# Nanobody mutations against a polyhydroxyalkanoic acid system protein

The target was a polyhydroxyalkanoic acid system protein from Planctomycetia.

Target sequence: MIKRYSYQLLTAVADLQTEIYKHTKKPSMPKLLTAVEHSLGKESAKATLSSFMDEALQTYGDSVDDVQSQWNDYELEFSFKAMGMTVSGQLIVADDVVTVNGKIPFALSMFRGKIERTMEDALRKALQ

Starting nanobody, numbered sequentially: EVQLVESGGGLVQAGGSLRLSCVASGIDFDDVVMAWYRQPPGNERDWVATIIPDWTKYADSVKGRFTVSRDNAKNTLYLQMNSLEPEDTATYYCWDFWYLIWGQGTLVTVSS

Here is the predicted structure of the unmutated complex.
Amino acid sequence: MIKRYSYQLLTAVADLQTEIYKHTKKPSMPKLLTAVEHSLGKESAKATLSSFMDEALQTYGDSVDDVQSQWNDYELEFSFKAMGMTVSGQLIVADDVVTVNGKIPFALSMFRGKIERTMEDALRKALQ
Amino acid sequence: EVQLVESGGGLVQAGGSLRLSCVASGIDFDDVVMAWYRQPPGNERDWVATIIPDWTKYADSVKGRFTVSRDNAKNTLYLQMNSLEPEDTATYYCWDFWYLIWGQGTLVTVSS
Repeated sequence: MIKRYSYQLLTAVADLQTEIYKHTKKPSMPKLLTAVEHSLGKESAKATLSSFMDEALQTYGDSVDDVQSQWNDYELEFSFKAMGMTVSGQLIVADDVVTVNGKIPFALSMFRGKIERTMEDALRKALQ
Repeated sequence: EVQLVESGGGLVQAGGSLRLSCVASGIDFDDVVMAWYRQPPGNERDWVATIIPDWTKYADSVKGRFTVSRDNAKNTLYLQMNSLEPEDTATYYCWDFWYLIWGQGTLVTVSS
């Protein structure tokens, strides 16, 4: 029924934030926004993502520092330091979609689209 | 298909200099997002320096002594290390952000 309502709203918000950034010309941290549909339901999706992130930290933890994460129901707030730069964000798990809203260092702003696509692909594989 | 190979490590006296190389195969250096890390004996891996197109950053412990650079024609990342100190003794690794891969590492030993 309204499966794509969240995607359309998130896309509209991202477009608006981009337009505001262009018009203000102020230095600000670029924002990431991506969303992935799934059919697991929120309980199973949360469990799957928690395991995926635990395994990712075990595999790639040597490249990150100051890892902090905290679930509040189906919302995860996270932050970590990689390559001497701080990354933070929020992951929201719904019954049919997972949304990631993050802030990346300005130095990576030219790669925002590539980072979003990489995250989308990884989330899609994890939520299969 | 993607590989990082570090070289240039060795034994050097305190106050000396050394240049490390990281040859990257199968990586598009136009989009380079890479870093140097080091692992002192018996310790965890520490971040040293980052290079992104038109941007570099250094850990406080190496700032002013180390310089990261690249040669896109050779697909090679460099770490120039000057004024070396015994605490710089470590295995040095290059790391690629896009592929999330490490090289094998190259050992640097700084003697007093």

All structures and binding outcomes here were predicted by computation, and none was measured.

## D31M and T50M

Binder D31 in CDR1 touched target F111 and formed a salt bridge with target K114. Binder T50 in CDR2 lay against target M83 and hydrogen-bonded to its backbone. Versus the starting design, D31M/T50M was predicted to bind far worse. No reliable binding pose emerged, perhaps because methionine side chains could replace neither polar interaction.

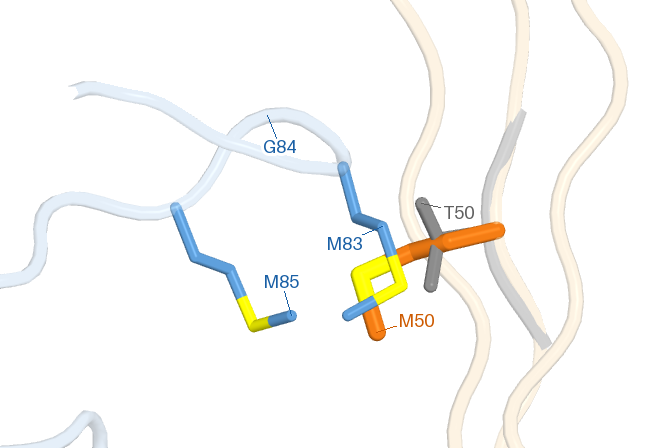
T50M overlaid on the earlier pose near target M83, G84 and M85, with the old side chain gray, the new one orange and target residues blue. These views use one predicted model apiece and draw its polar contacts as dashes; the text counts only contacts that most of the models share.

## F97L and L100D

In the binder's CDR3, F97 touched target M83 and I115, and L100 touched target Y60. The F97L/L100D variant was set against the starting design, and its predicted binding was far inferior. Its placement on the target was uncertain. Removing a ring and putting a charge beside Y60 probably weakened hydrophobic packing.

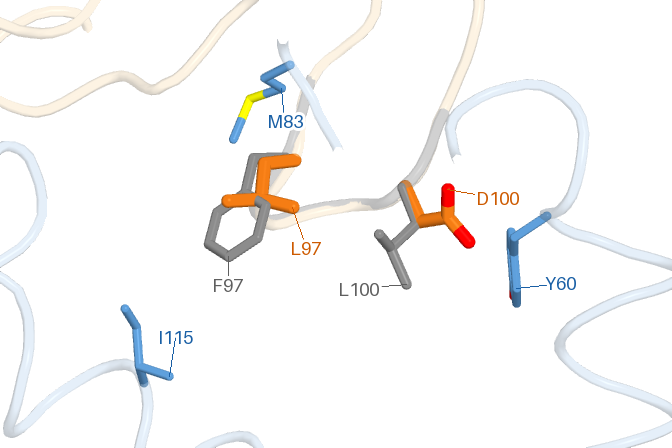
F97L and L100D overlaid on the earlier pose, with target Y60, M83 and I115.

## I52A and P53F

In CDR2, binder I52 rested on target M85 and L108, and binder P53 on target M110 and F111. I52A/P53F pushed predicted binding sharply downward. No dependable complex was modelled. Alanine may have left a gap, or phenylalanine may have crowded the target.

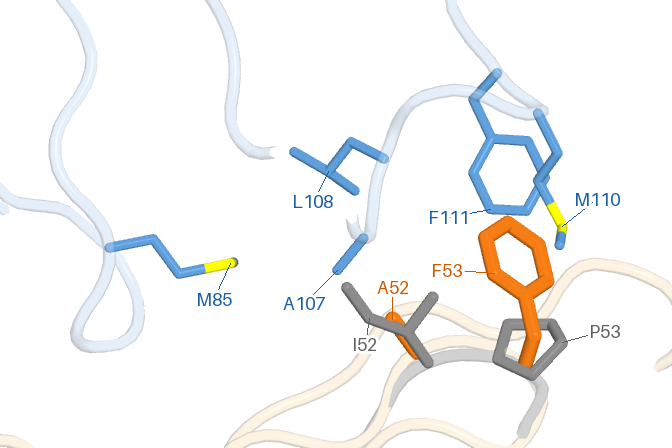
I52A and P53F overlaid on the earlier pose, with target M85, L108, M110 and F111.

## F97P and W98D

Binder F97 contacted target M83 and I115, while its neighbour W98 covered target F111, K114 and I115. Versus the starting design, F97P/W98D was expected to bind far worse. The variant found no convincing pose, plausibly because CDR3 had lost two aromatic rings facing a largely nonpolar patch.

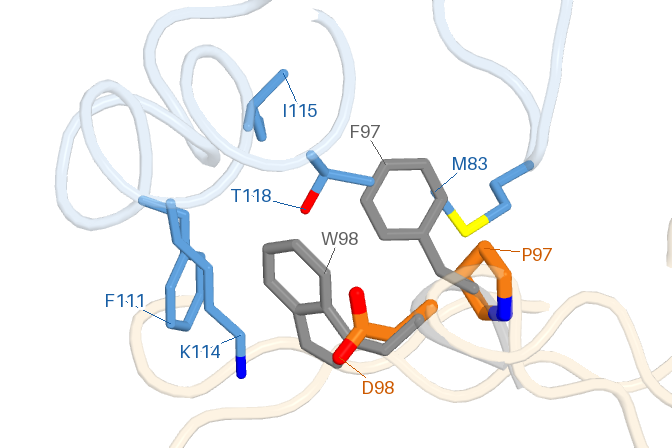
F97P and W98D overlaid on the earlier pose, with target M83, F111, K114 and I115.

## V32L and W55Y

Binder V32 in CDR1 had no consistent target contact, and W55 in CDR2 touched target M85 and A107. Set against the starting design, V32L/W55Y showed superior predicted binding and became the current lead. Binder Y55 kept only the A107 contact, and L32 still made no steady one. The contacts did not explain the gain.

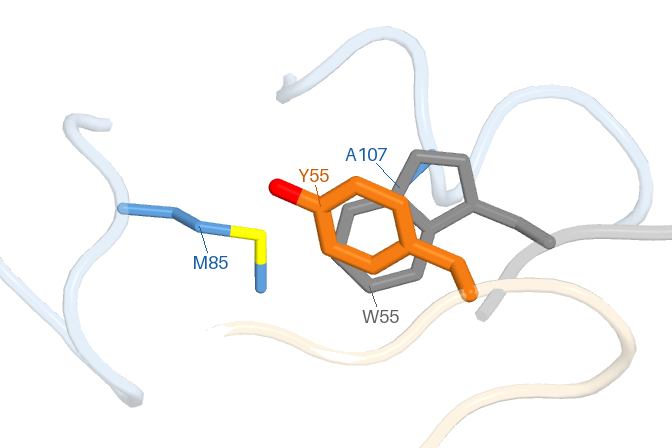
W55Y beside target M85 and A107.

## V33G and T50I

Binder V33 in CDR1 sat among target M83, L108 and F111, and binder T50 hydrogen-bonded to the M83 backbone. V33G/T50I drove predicted binding steeply downward. The variant could not be placed reliably. Glycine presumably gave up valine's packing, and isoleucine lacked the hydroxyl for the hydrogen bond.

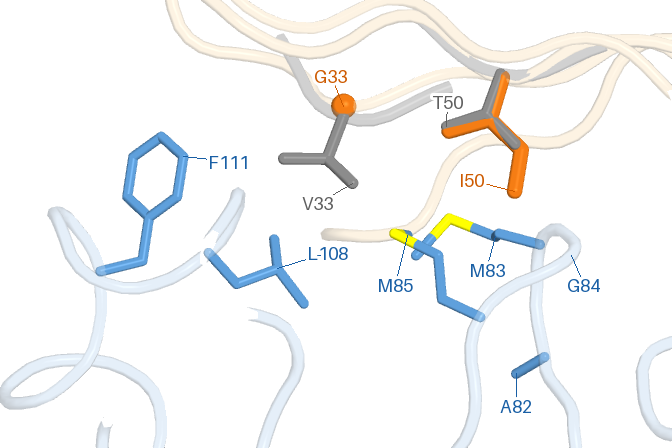
V33G and T50I overlaid on the earlier pose, with target M83, L108 and F111.

## F97I and W98Y

In the current lead, F97 touched target M83, and W98 touched target F111, K114 and I115. Versus that lead, F97I/W98Y was predicted to bind far worse. No trustworthy pose resulted. Both mutations were fairly conservative, which suggested that size and shape mattered at one or both positions.

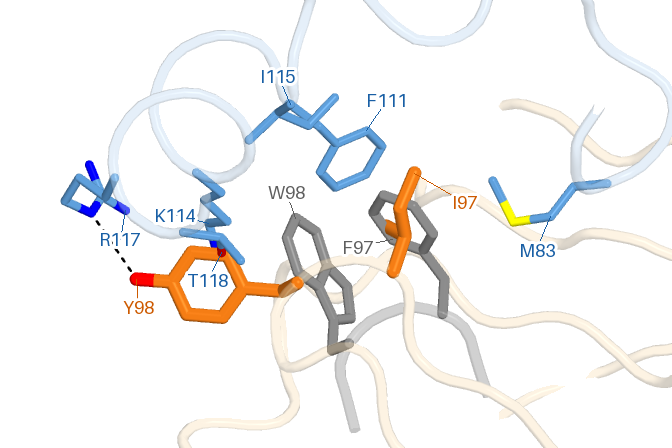
F97I and W98Y with target M83, F111, K114 and I115.

## Y55S and F97V

Binder Y55 lay against target A107, and binder F97 against target M83. The Y55S/F97V variant was compared with the current lead, and its computed binding was far inferior. S55 only grazed A107, while V97 still reached M83. Binder A35 gained contact with M83, and binder K57 met target M85 but lost its hydrogen bond to the target's G84 backbone. Smaller side chains and that lost bond probably outweighed the additions.

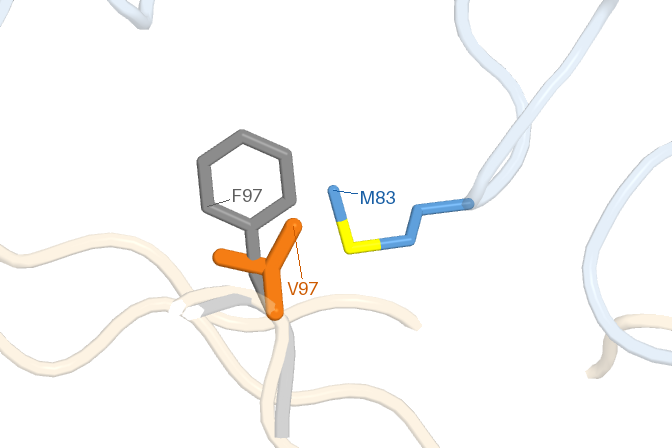
F97V beside target M83.

## P53L and D54T

In CDR2, binder P53 touched target M110 and F111, while binder D54 had no steady partner on the target. P53L/D54T pushed predicted binding upward, and both joined V32L and W55Y in the current lead. L53 kept proline's partners, T54 made no lasting contact, and binder I52 now also reached F111. Leucine may have fitted this nonpolar patch better or let the loop settle, though D54T could also have contributed.

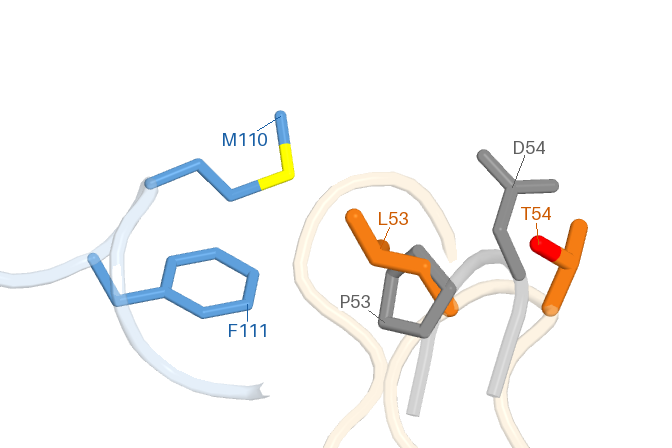
P53L and D54T with target M110 and F111.

## F97E and W98R

Binder F97 now touched target M83 and I115, and binder W98 still covered target F111, K114 and I115. Versus the current lead, F97E/W98R was modelled as binding far worse. Its pose was unresolved. Charges likely suited this hydrophobic surface poorly, and K114 may have repelled the arginine.

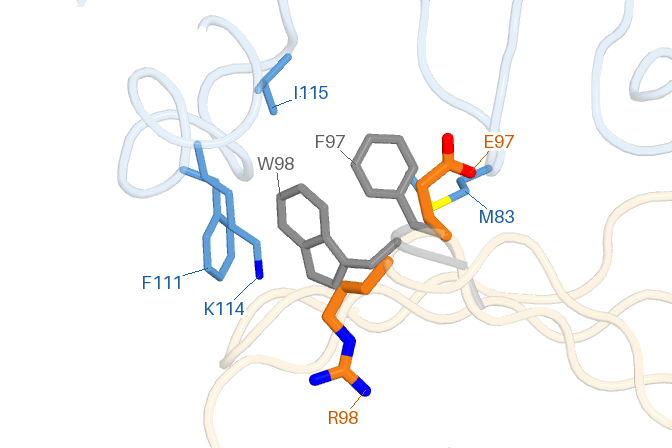
F97E and W98R overlaid on the earlier pose, with target M83, F111, K114 and I115.

## I52L and W95R

Binder I52 contacted target M85, A107, L108 and F111, and W95 in CDR3 contacted target S63 and M83. Set against the current lead, I52L/W95R had far inferior predicted binding. No reliable arrangement emerged. A charge beside M83 seemed the likelier cause, although leucine's different branching could have mattered.

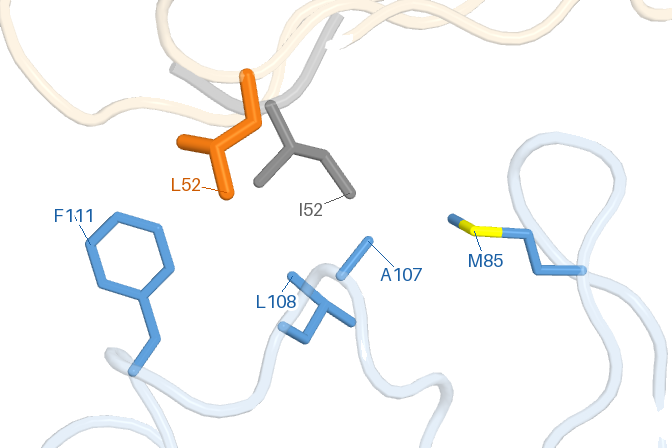
I52L overlaid on the earlier pose, with target M85, A107, L108 and F111.

## L53I and W98L

Binder L53 rested on target M110 and F111, and binder W98 on target F111, K114 and I115. L53I/W98L moved predicted binding downward. I53 kept both partners and binder A35 picked up target M83, but L98 only brushed F111 and K114 and lost I115. Leucine was probably too small to cover the same surface as tryptophan.

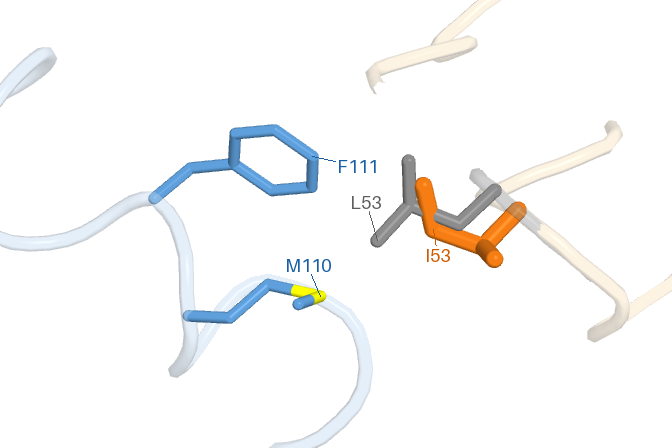
L53I beside target M110 and F111.

## D31N and F97W

Binder D31 touched target F111 and paired with the charge of target K114, while binder F97 touched target M83 and I115. Versus the current lead, D31N/F97W was predicted to bind far worse.

The pose shifted, and N31 had no steady contact. W97 added F111 and binder L32 reached target Y7, but binder I52 lost F111 and binder W98 lost I115. The missing salt bridge, the bulkier ring or both may have displaced the nanobody.

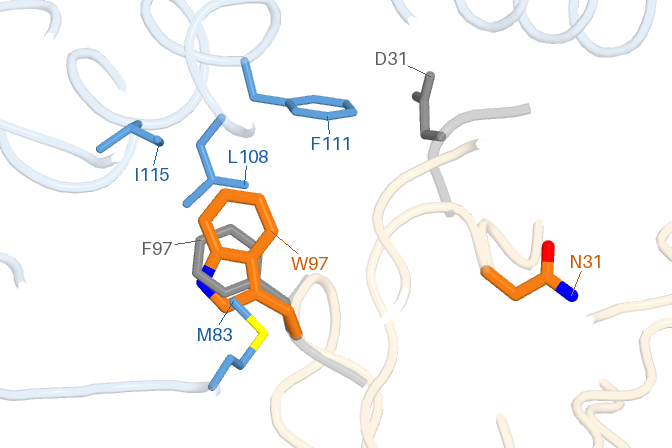
D31N and F97W, with the old binder overlaid on the new pose near target M83, L108, F111 and I115.

## V33Y and W95K

Binder V33 nestled against target M83, L108 and F111, and binder W95 against target S63 and M83. When V33Y/W95K was set against the current lead, its expected binding was far inferior. No credible pose was found. Tyrosine may have overfilled valine's space, while lysine put a charge where a ring had met M83.

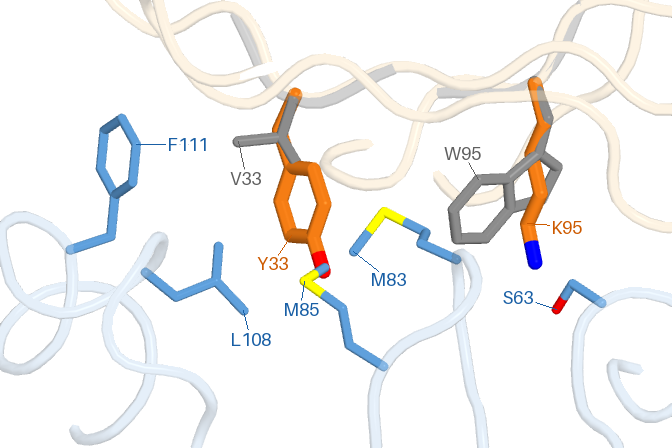
V33Y and W95K overlaid on the earlier pose, with target S63, M83, L108 and F111.

## I52V and L53D

Binder I52 touched target M85, A107, L108 and F111, and binder L53 touched target M110 and F111. I52V/L53D sent predicted binding downward. V52 retained only L108 and F111, and D53 only M110. A shorter side chain next to a charged one probably thinned CDR2's hydrophobic packing.

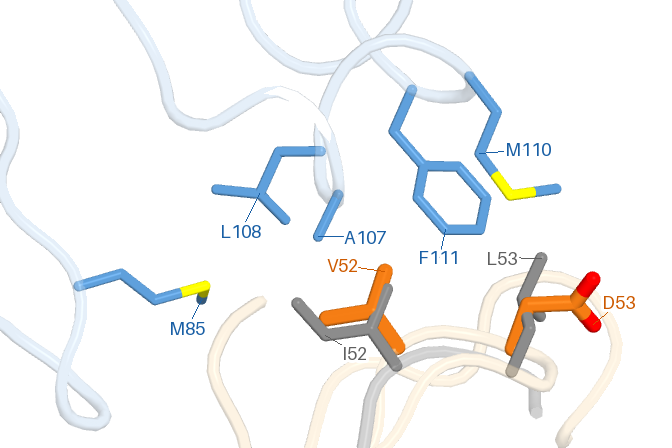
I52V and L53D with target M85, A107, L108, M110 and F111.

## W95T and L100I

Binder W95 lay on target S63 and M83, and binder L100 on target Y60. Versus the current lead, W95T/L100I was computed to bind worse. I100 kept Y60, but T95 scarcely reached M83.

Nearby, binder A35 and Y37 gained packing against M83, while binder V33 lost it. Y37 also lost its packing and hydrogen bond with S63, which gained a bond to binder W102. These rearrangements apparently did not make up for the missing tryptophan.

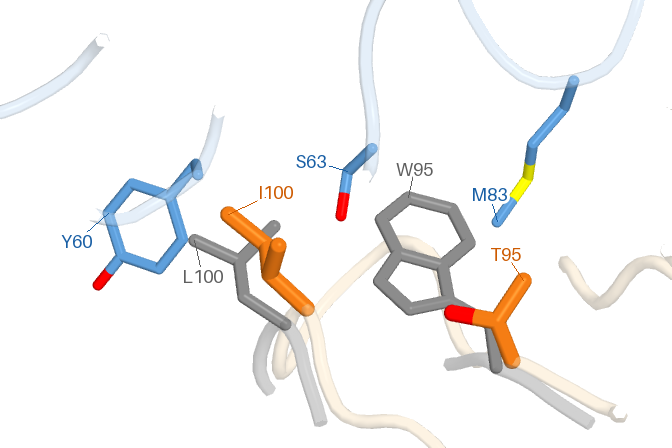
W95T and L100I with target Y60, S63 and M83.

## V33L and L53W

Binder V33 contacted target M83, L108 and F111, and binder L53 contacted target M110 and F111. Compared with the current lead, V33L/L53W was far inferior in predicted binding. Its position on the target remained uncertain. Both mutations added bulk around F111, so crowding was a plausible cause.

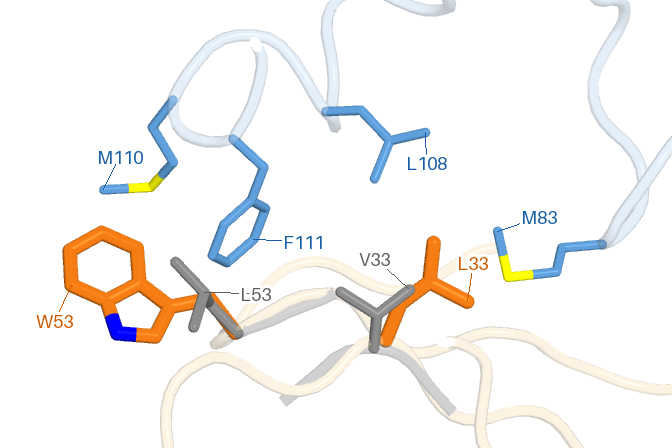
V33L and L53W overlaid on the earlier pose, with target M83, L108, M110 and F111.

## V32L, P53L, D54T and W55Y together

The best design overall carried V32L, P53L, D54T and W55Y. It was predicted to bind far better than the start, with a confidently modelled interface.

Final sequence: EVQLVESGGGLVQAGGSLRLSCVASGIDFDDLVMAWYRQPPGNERDWVATIILTYTKYADSVKGRFTVSRDNAKNTLYLQMNSLEPEDTATYYCWDFWYLIWGQGTLVTVSS

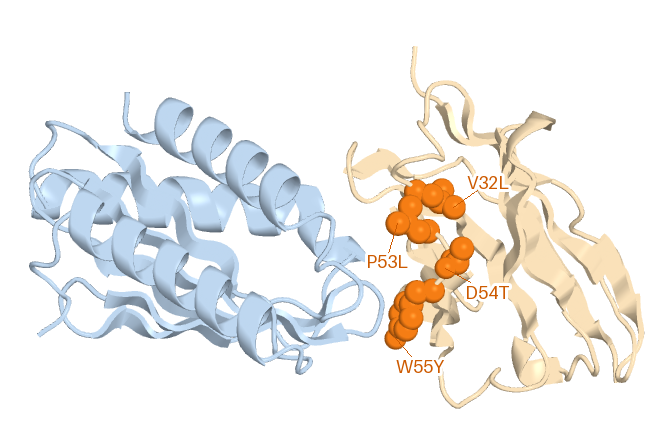
The whole final complex, with the target pale blue, the binder pale orange and side chains that differ from the start as orange spheres.

## What the target wanted from a binder

The predictions favored closely fitted hydrophobic packing around target M83 and F111. On the binder, that meant compact V33, aliphatic I52 and L53, and aromatic W95, F97 and W98, with Y55 against target A107 and L100 against target Y60. The favored design also kept the salt bridge from D31 to target K114, and hydrogen bonds from Y37, W47, T50 and K57 to the target backbone across S63, M83 and G84.

The predictions argued against charges at binder positions 53, 95, 97, 98 and 100, shorter side chains at 52, large rings at 53, and replacing D31, V33, T50 or the CDR3 aromatics W95, F97 and W98. Every variant lacking F97 was predicted to bind far worse. Mutations always came in pairs, so each single-position preference remained an inference.